Edits to a helical minibinder against the D7 salivary protein d7s6

A loop tryptophan stands out at this site on d7s6, a D7 salivary protein of the mosquito Aedes albopictus. It shares the surface with helices that mix nonpolar and charged side chains. Every structure and outcome described here is a prediction, and none draws on binding measurements.

Target sequence: MHSLKSSPLLAAVFLALHVTGAPFWNAKNPDELQSIAARCMDEWSPKAKDPKAALKNWKEWRLQPSNDEATKCYTKCMLENIGFYEPAEKRLKGVRIMQQWETFSRYQSADREKVHDLTDTFNFIRPLKSSSCTDVFNAYKDVHARHLETIKAILFCDGKSAEKYYKDKGKTSKQKKVLCTGS

Starting binder sequence: MSEEEEAERILREVREAAREILRESDNPRARFFARYGLRLAEKSPSLPAMDAVREAYQLLERLRRS

A model of the two together, with the target as the first chain:
Amino acid sequence: MHSLKSSPLLAAVFLALHVTGAPFWNAKNPDELQSIAARCMDEWSPKAKDPKAALKNWKEWRLQPSNDEATKCYTKCMLENIGFYEPAEKRLKGVRIMQQWETFSRYQSADREKVHDLTDTFNFIRPLKSSSCTDVFNAYKDVHARHLETIKAILFCDGKSAEKYYKDKGKTSKQKKVLCTGS
Amino acid sequence: MSEEEEAERILREVREAAREILRESDNPRARFFARYGLRLAEKSPSLPAMDAVREAYQLLERLRRS
Repeated sequence: MHSLKSSPLLAAVFLALHVTGAPFWNAKNPDELQSIAARCMDEWSPKAKDPKAALKNWKEWRLQPSNDEATKCYTKCMLENIGFYEPAEKRLKGVRIMQQWETFSRYQSADREKVHDLTDTFNFIRPLKSSSCTDVFNAYKDVHARHLETIKAILFCDGKSAEKYYKDKGKTSKQKKVLCTGS
Repeated sequence: MSEEEEAERILREVREAAREILRESDNPRARFFARYGLRLAEKSPSLPAMDAVREAYQLLERLRRS
């Protein structure tokens, strides 16, 4: 007999009634994404076996070398700070993909069907046993490989999407571009 | 209660909450989560996905009051 099986409805109703504050809304603009990438690269590249080679890959969303702990921890750092991984729940969060896309889709060329497929893929992954770099990386790596172009599109790696954003806001970039430098 | 019966009940509640929001709310975020919840309910009852459906329900209830 399951413990009301994480009895989801009763527990969910109680949690919803006790939640305070505005609902969480995940959306990272191009400046925020570059700031996150810079911080995660600064934190983890010195721990890589070959920092220059690792950064060359990470700057283009190539999560290589995949057998290096620094790559795994860089990946976790990025997912947490972008908001796609929630450590309190130990879960990749599909709703966070949809929030990012909904907020910025007018600037981006991401395909709607593929964004939904990515969201579904996140939602089908069970909570992790731990938030270790290895566990997060192993949960994410195959999704990354399968959905890379969609992930890059919703994260402003299309060279035109960030420009459209800055033009619309009447701004110039405030952050040095360290992510998606070849796109 | 079987996992399938529990899933069916949750899916009904998500649909009801989402449809209520779409009928009654002008809040764009609430309407976003309503459309999101309806799509999850359509895609189905896989147990790992049911955690996402429960999350959608919690968010819909919260946003309905906005």

The 66-residue binder has three helices and faces the target with the second and third, covering a surface that runs from target Trp25 across Met98 to Phe124. A script chooses the edits, all of which are in the binder. Each mutant is made from the baseline, the best design so far, and compared with it.

The first mutant changes phenylalanine 32 to glutamate and glutamate 55 to lysine. Phe32, in helix 2, rests against target Met98 and Glu102, while Glu55, in helix 3, pairs with target Lys93. The modelled interface deteriorates sharply, and no reliable binding arrangement emerges. Each edit may bring like charges together, but their effects cannot be separated.

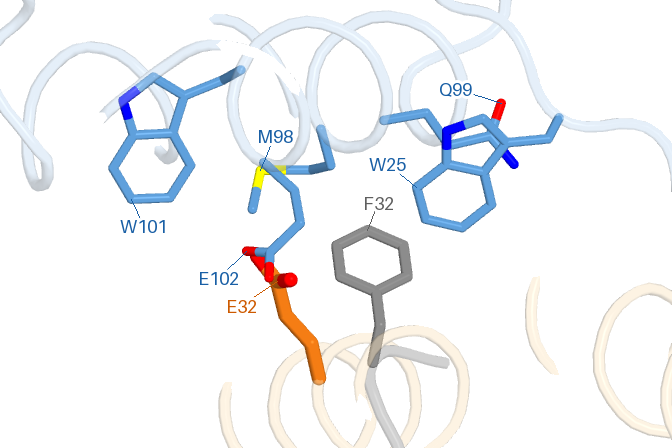
Phenylalanine 32 (gray) to glutamate (orange), laid onto the baseline pose, with target Trp25, Met98 and Glu102 in blue. Throughout, dashed lines are the polar contacts of just the one model drawn; a bond that most other predictions lack is treated as absent in the text.

Changing glutamate 6 to proline alters a helix 1 position with no steady target contact. The modelled interface is about as good as before, and the baseline stays. The binder adopts a different pose, but the proline also makes no lasting contact. A helix-breaking residue may be tolerable so near the chain's start.

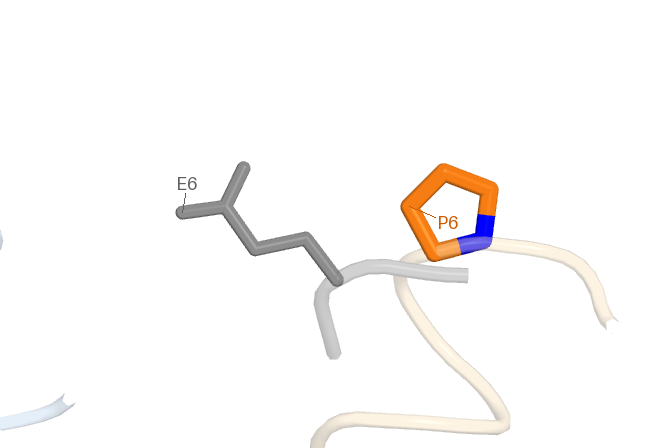
Glutamate 6 to proline, with no target residue close enough to draw.

Two helix 2 edits come together, tyrosine 36 to serine and arginine 39 to leucine. Tyr36 lies against target Met98 and Thr119 and hydrogen-bonds to Asn123; Arg39 engages target His116 and Asp120. A large deterioration of the modelled interface follows, leaving the binder's placement uncertain. Serine is probably too short to replace the ring, and leucine cannot form a salt bridge.

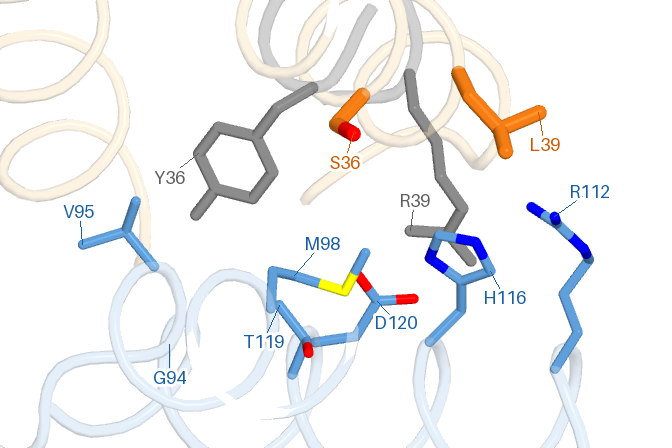
Tyrosine 36 to serine and arginine 39 to leucine on the baseline pose, with target Met98, His116, Thr119 and Asp120.

The edit of phenylalanine 32 to methionine replaces the ring beside target Met98 and Glu102 with a flexible chain. The modelled interface deteriorates. Methionine touches target Trp101 and Glu102 but leaves Met98, suggesting that a flat ring fills this spot better.

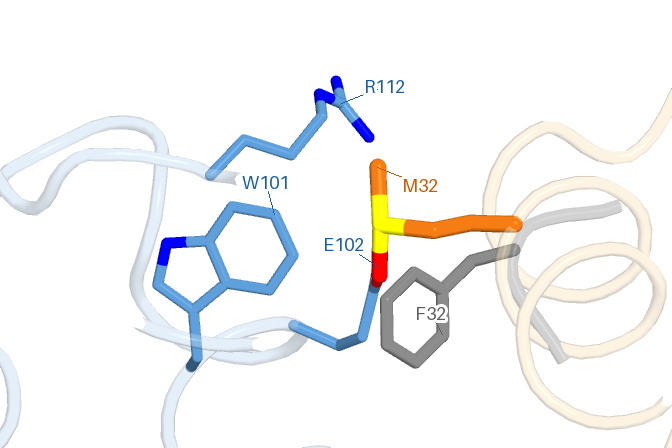
Phenylalanine 32 to methionine, near target Trp101, Glu102 and Arg112.

The next mutant combines alanine 17 to leucine in helix 1 with arginine 62 to glutamate in helix 3. Neither original residue consistently touches the target. The modelled interface improves greatly, and both edits enter the baseline. The new residues also lack steady contacts, so direct interactions do not explain the gain. Better internal packing or a more suitable overall charge might contribute.

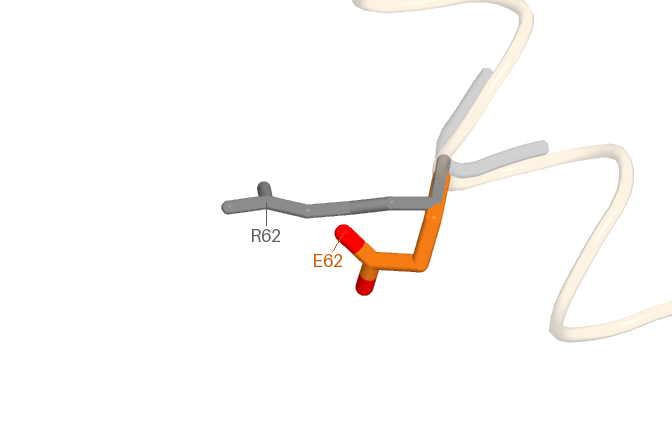
Arginine 62 to glutamate, with no target residue nearby.

Glutamate 13 to lysine, arginine 29 to glutamine and proline 48 to alanine are tried together. Glu13 has no regular target partner, Arg29 in helix 2 lies on target Trp25 and now pairs with Glu102, and the loop residue Pro48 meets target Arg126. Here the modelled interface deteriorates. In a shifted pose, Gln29 keeps only target Trp25, and Ala48 merely grazes target Arg91 and Asn123. The lost salt bridge and loop contact are both plausible causes.

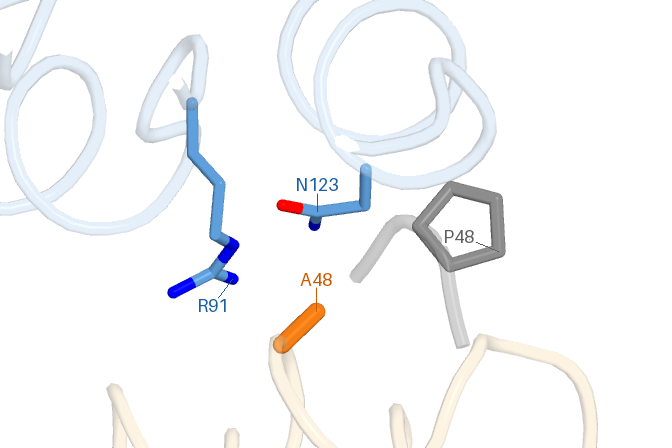
Proline 48 to alanine, near target Arg91 and Asn123.

Changing phenylalanine 33 to tyrosine adds a hydroxyl to a helix 2 ring that contacts target Trp25, Met98, Gln99 and Glu102. The modelled interface improves, and the edit is carried forward. The pose shifts: Tyr33 keeps these partners except Met98, and binder Pro45 reaches target Phe124. A ring with a polar tip probably suits the neighboring glutamine and glutamate.

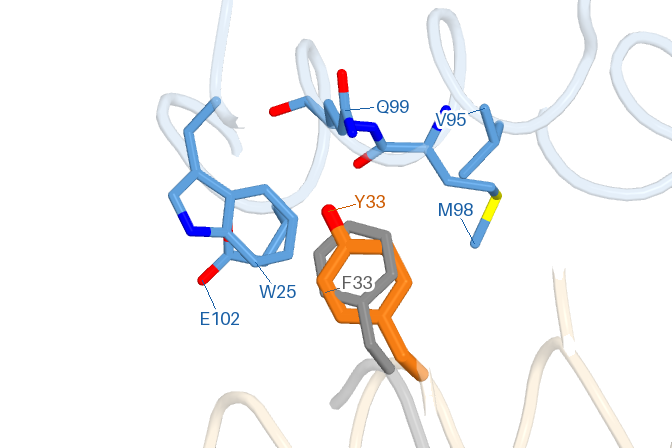
Phenylalanine 33 to tyrosine, among target Trp25, Met98, Gln99 and Glu102.

In helix 1, glutamate 16 to arginine reverses a charge that has no steady target partner. The modelled interface is essentially unchanged, and the edit is not kept. Arginine likewise stays out of contact, which may be why the reversal matters little.

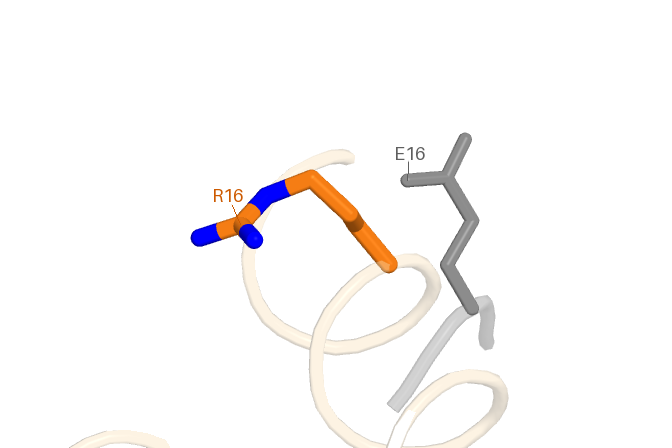
Glutamate 16 to arginine, with no target residue in range.

Another mutant pairs arginine 29 to histidine with proline 48 to glutamate. Arg29 contacts target Trp25 and Glu102, and Pro48 contacts target Arg126. The modelled interface deteriorates markedly. Glu48 gains a salt bridge to target Arg126 and touches Phe124, but His29 holds neither former partner. As the pose shifts, binder Arg39 also loses the baseline's salt bridges to target Glu113 and Asp117. The new contacts apparently fail to offset these losses.

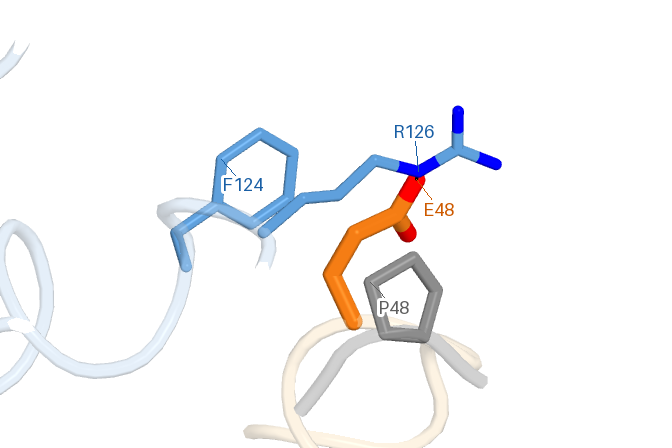
Proline 48 to glutamate, beside target Phe124 and Arg126.

Next come tyrosine 36 to glutamine, lysine 43 to histidine and glutamate 55 to tyrosine. Tyr36 contacts target Val95, Met98, Thr119 and Asn123; Lys43, in helix 2, leans on target Phe124; and Glu55 bridges target Arg91 and Lys93. The modelled interface deteriorates severely, with no dependable pose. Removing a central ring along with the salt bridges is a likely cause, though no single edit can be blamed.

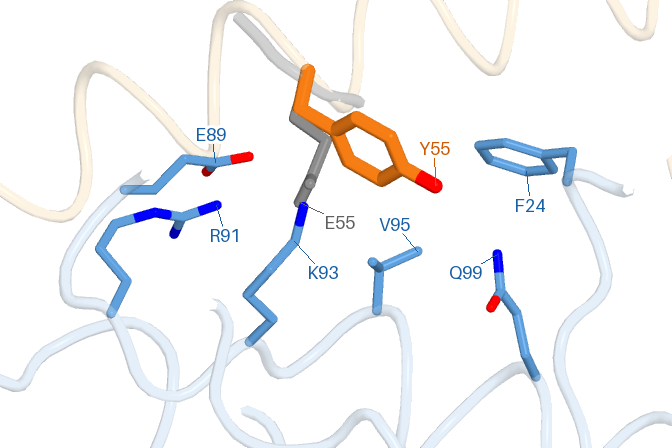
Glutamate 55 to tyrosine on the baseline pose, with target Glu89, Arg91, Lys93 and Val95.

The single edit of tyrosine 33 to histidine changes the ring lying against target Trp25, Gln99 and Glu102. The modelled interface deteriorates greatly, and the binder can no longer be placed with confidence. Since phenylalanine and tyrosine both support a pose, the position seems to need a larger, less polar ring than histidine offers.

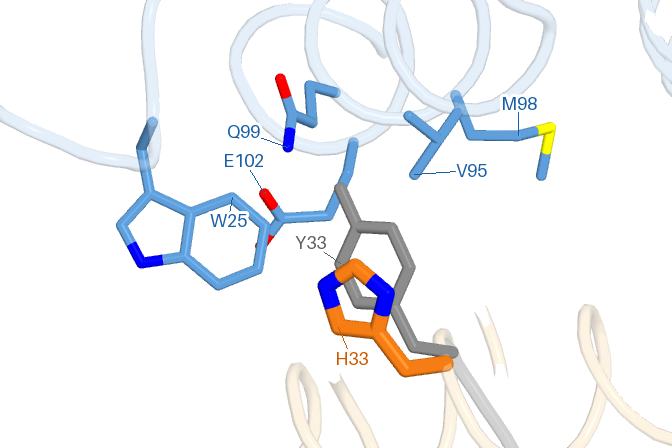
Tyrosine 33 to histidine on the baseline pose, with target Trp25, Gln99 and Glu102.

Alanine 49 to leucine in the loop accompanies alanine 52 to glycine and leucine 59 to alanine in helix 3. Ala49 touches target Phe124, Ala52 target Asn123, and Leu59 target Phe24 and Trp25. The result is a large deterioration of the modelled interface. Leu49 keeps its partner, but Gly52 and Ala59 lose theirs and the pose shifts. Trimming helix 3 probably removes useful packing, and glycine may also loosen the helix.

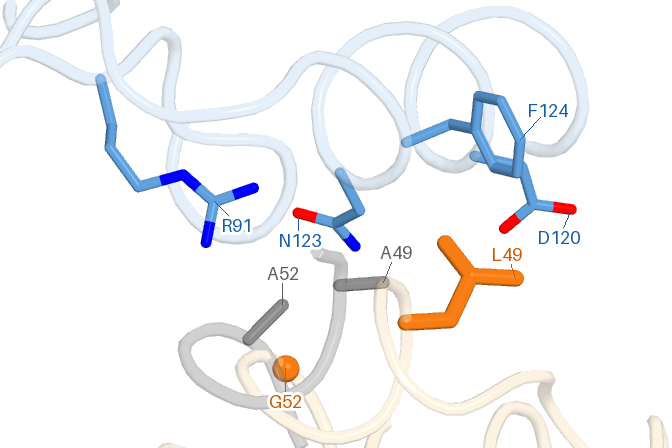
Alanine 49 to leucine and alanine 52 to glycine, near target Arg91, Asn123 and Phe124.

Three charged positions change in one mutant: arginine 29 to histidine, arginine 39 to lysine and glutamate 55 to aspartate. On the target, Arg29 meets Trp25 and Glu102; Arg39 meets Glu113, His116, Asp117 and Asp120; and Glu55 meets Arg91, Lys93 and Val95. The modelled interface deteriorates steeply. Asp55 preserves its contacts, whereas His29 hydrogen-bonds to target Glu102 but loses Trp25, and Lys39 holds nothing steadily. Positive charge alone may be insufficient at 39, where arginine's broad tip can engage several acids.

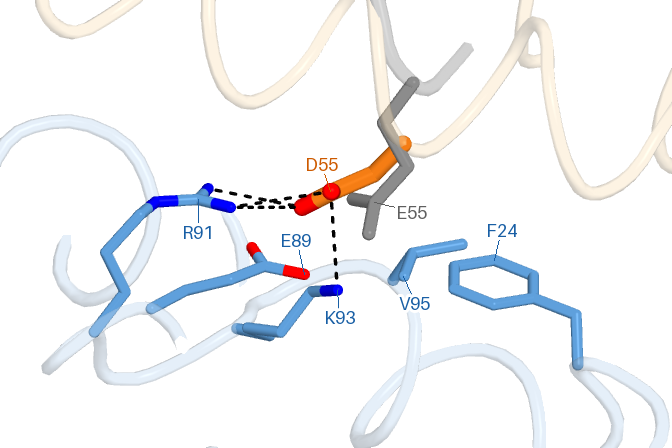
Glutamate 55 to aspartate, near target Glu89, Arg91, Lys93 and Val95.

Arginine 29 to tyrosine and arginine 39 to phenylalanine put rings in place of the side chains that pair with target Glu102 and with the acids around target His116. The modelled interface deteriorates strongly. In a shifted pose, Tyr29 rests on target Trp25 and Phe39 on target His116 and Thr119, but the salt bridges are gone. Packing seems a poor substitute for charge pairing here.

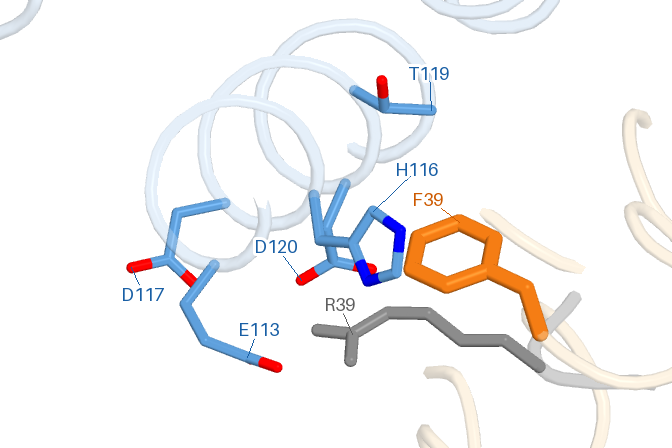
Arginine 39 to phenylalanine, with target Glu113, His116, Asp117, Thr119 and Asp120.

Glutamate 4 to arginine and isoleucine 10 to leucine, both in helix 1, join methionine 50 to arginine in helix 3. None of the original residues has a persistent target contact. The modelled interface improves, and this mutant becomes the baseline. The replacements have no such contact either, leaving the gain unexplained and the credit unassigned.

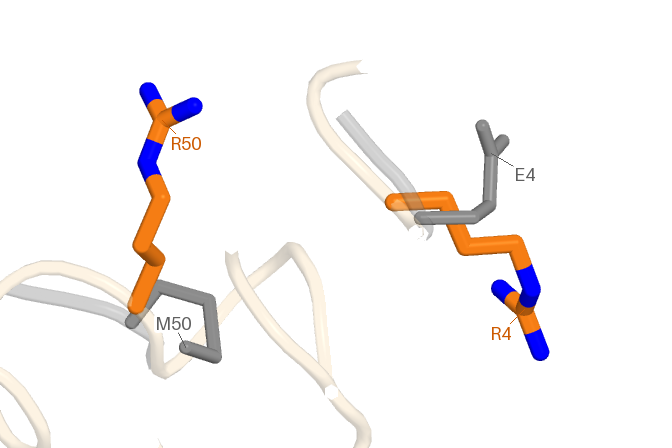
Glutamate 4 to arginine and methionine 50 to arginine, with no target residue close by.

Changing phenylalanine 32 to tyrosine extends the ring that now sits against target Met98, Trp101 and Glu102. The modelled interface holds about level, so the baseline retains phenylalanine. Tyrosine keeps the packing and adds hydrogen bonding to the target backbone at Met98 and Glu102. That bonding may only repay the cost of taking the hydroxyl out of water.

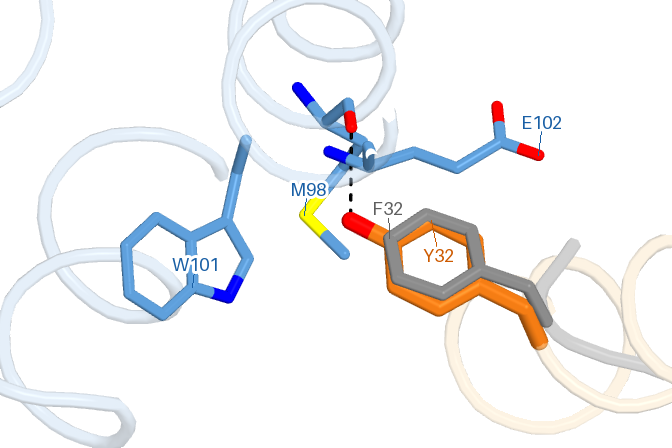
Phenylalanine 32 to tyrosine, against target Met98, Trp101 and Glu102.

Leucine 40 to valine, in helix 2, is combined with alanine 52 to asparagine. Leu40 only brushes target Asn123 and Phe124, while Ala52 sits against that same asparagine. The modelled interface deteriorates substantially. Asn52 hydrogen-bonds to target Arg91 and the Asn123 backbone, yet binder Pro45 and Ala49 both lose target Phe124. The larger residue at 52 may hold the loop away, or valine may unsettle helix 2.

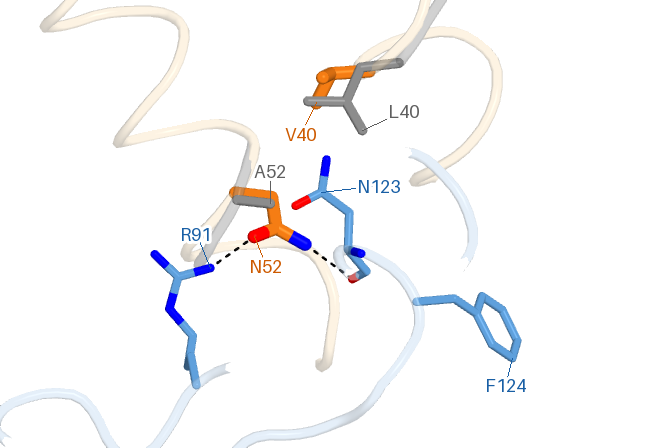
Alanine 52 to asparagine and leucine 40 to valine, near target Arg91, Asn123 and Phe124.

Tyrosine 33 to phenylalanine comes with two loop edits, serine 44 to glycine and proline 45 to valine. In this baseline, Tyr33 hydrogen-bonds to target Glu102 in addition to its packing, while Pro45 rests on target Phe124 and Ser44 skims it. The modelled interface deteriorates. Phe33 regains target Met98 but lacks the hydrogen bond, and neither new loop residue maintains contact. This agrees with the earlier preference for tyrosine, although a looser loop could also contribute.

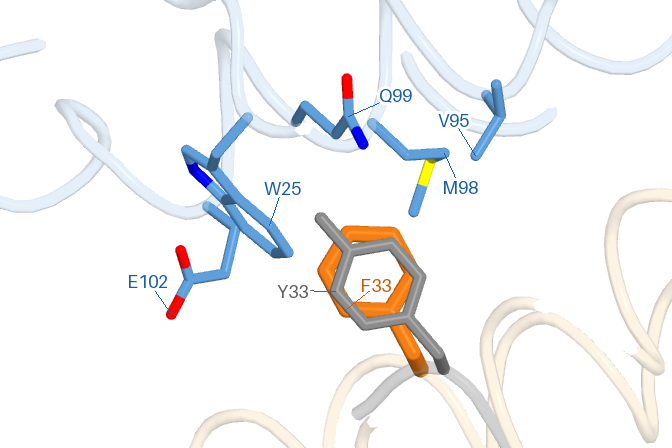
Tyrosine 33 to phenylalanine, among target Trp25, Met98, Gln99 and Glu102.

The best design overall carries glutamate 4 to arginine, isoleucine 10 to leucine, alanine 17 to leucine, phenylalanine 33 to tyrosine, methionine 50 to arginine and arginine 62 to glutamate. Its interface is confidently predicted and greatly improved over the start.

Final binder sequence: MSEREEAERLLREVRELAREILRESDNPRARFYARYGLRLAEKSPSLPARDAVREAYQLLEELRRS

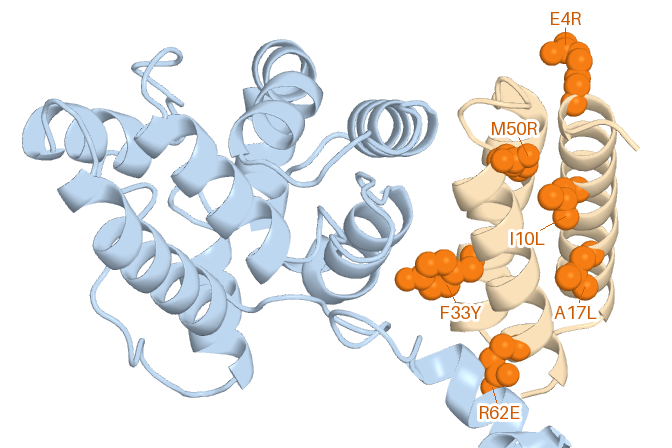
The final complex, with the target pale blue, the binder pale orange and side chains that differ from the start as orange spheres.

Against this target, the predictions favor an aromatic center on binder helix 2. Position 32 takes phenylalanine or tyrosine against target Met98 and Trp101, and position 33 prefers tyrosine beside target Trp25, Gln99 and Glu102. Evidence elsewhere in the interface comes from combined edits and is less certain. It supports Tyr36 reaching target Asn123, Arg29 spanning target Trp25 and Glu102, Arg39 facing target Glu113, Asp117 and Asp120, and an acid at 55 facing target Arg91 and Lys93. It also supports a small alanine at 52, leucine at 59 against target Phe24 and Trp25, and binder Lys43, Pro45 and Ala49 gathered around target Phe124.

The predictions disfavor methionine at 32, histidine at 33, and combinations that replace the interface arginines, strip out the central rings or trim the contact face of helix 3. Positions outside the interface are worth varying, but a new hydrogen bond or salt bridge brings no predicted benefit in these mutants when established contacts are lost along with it.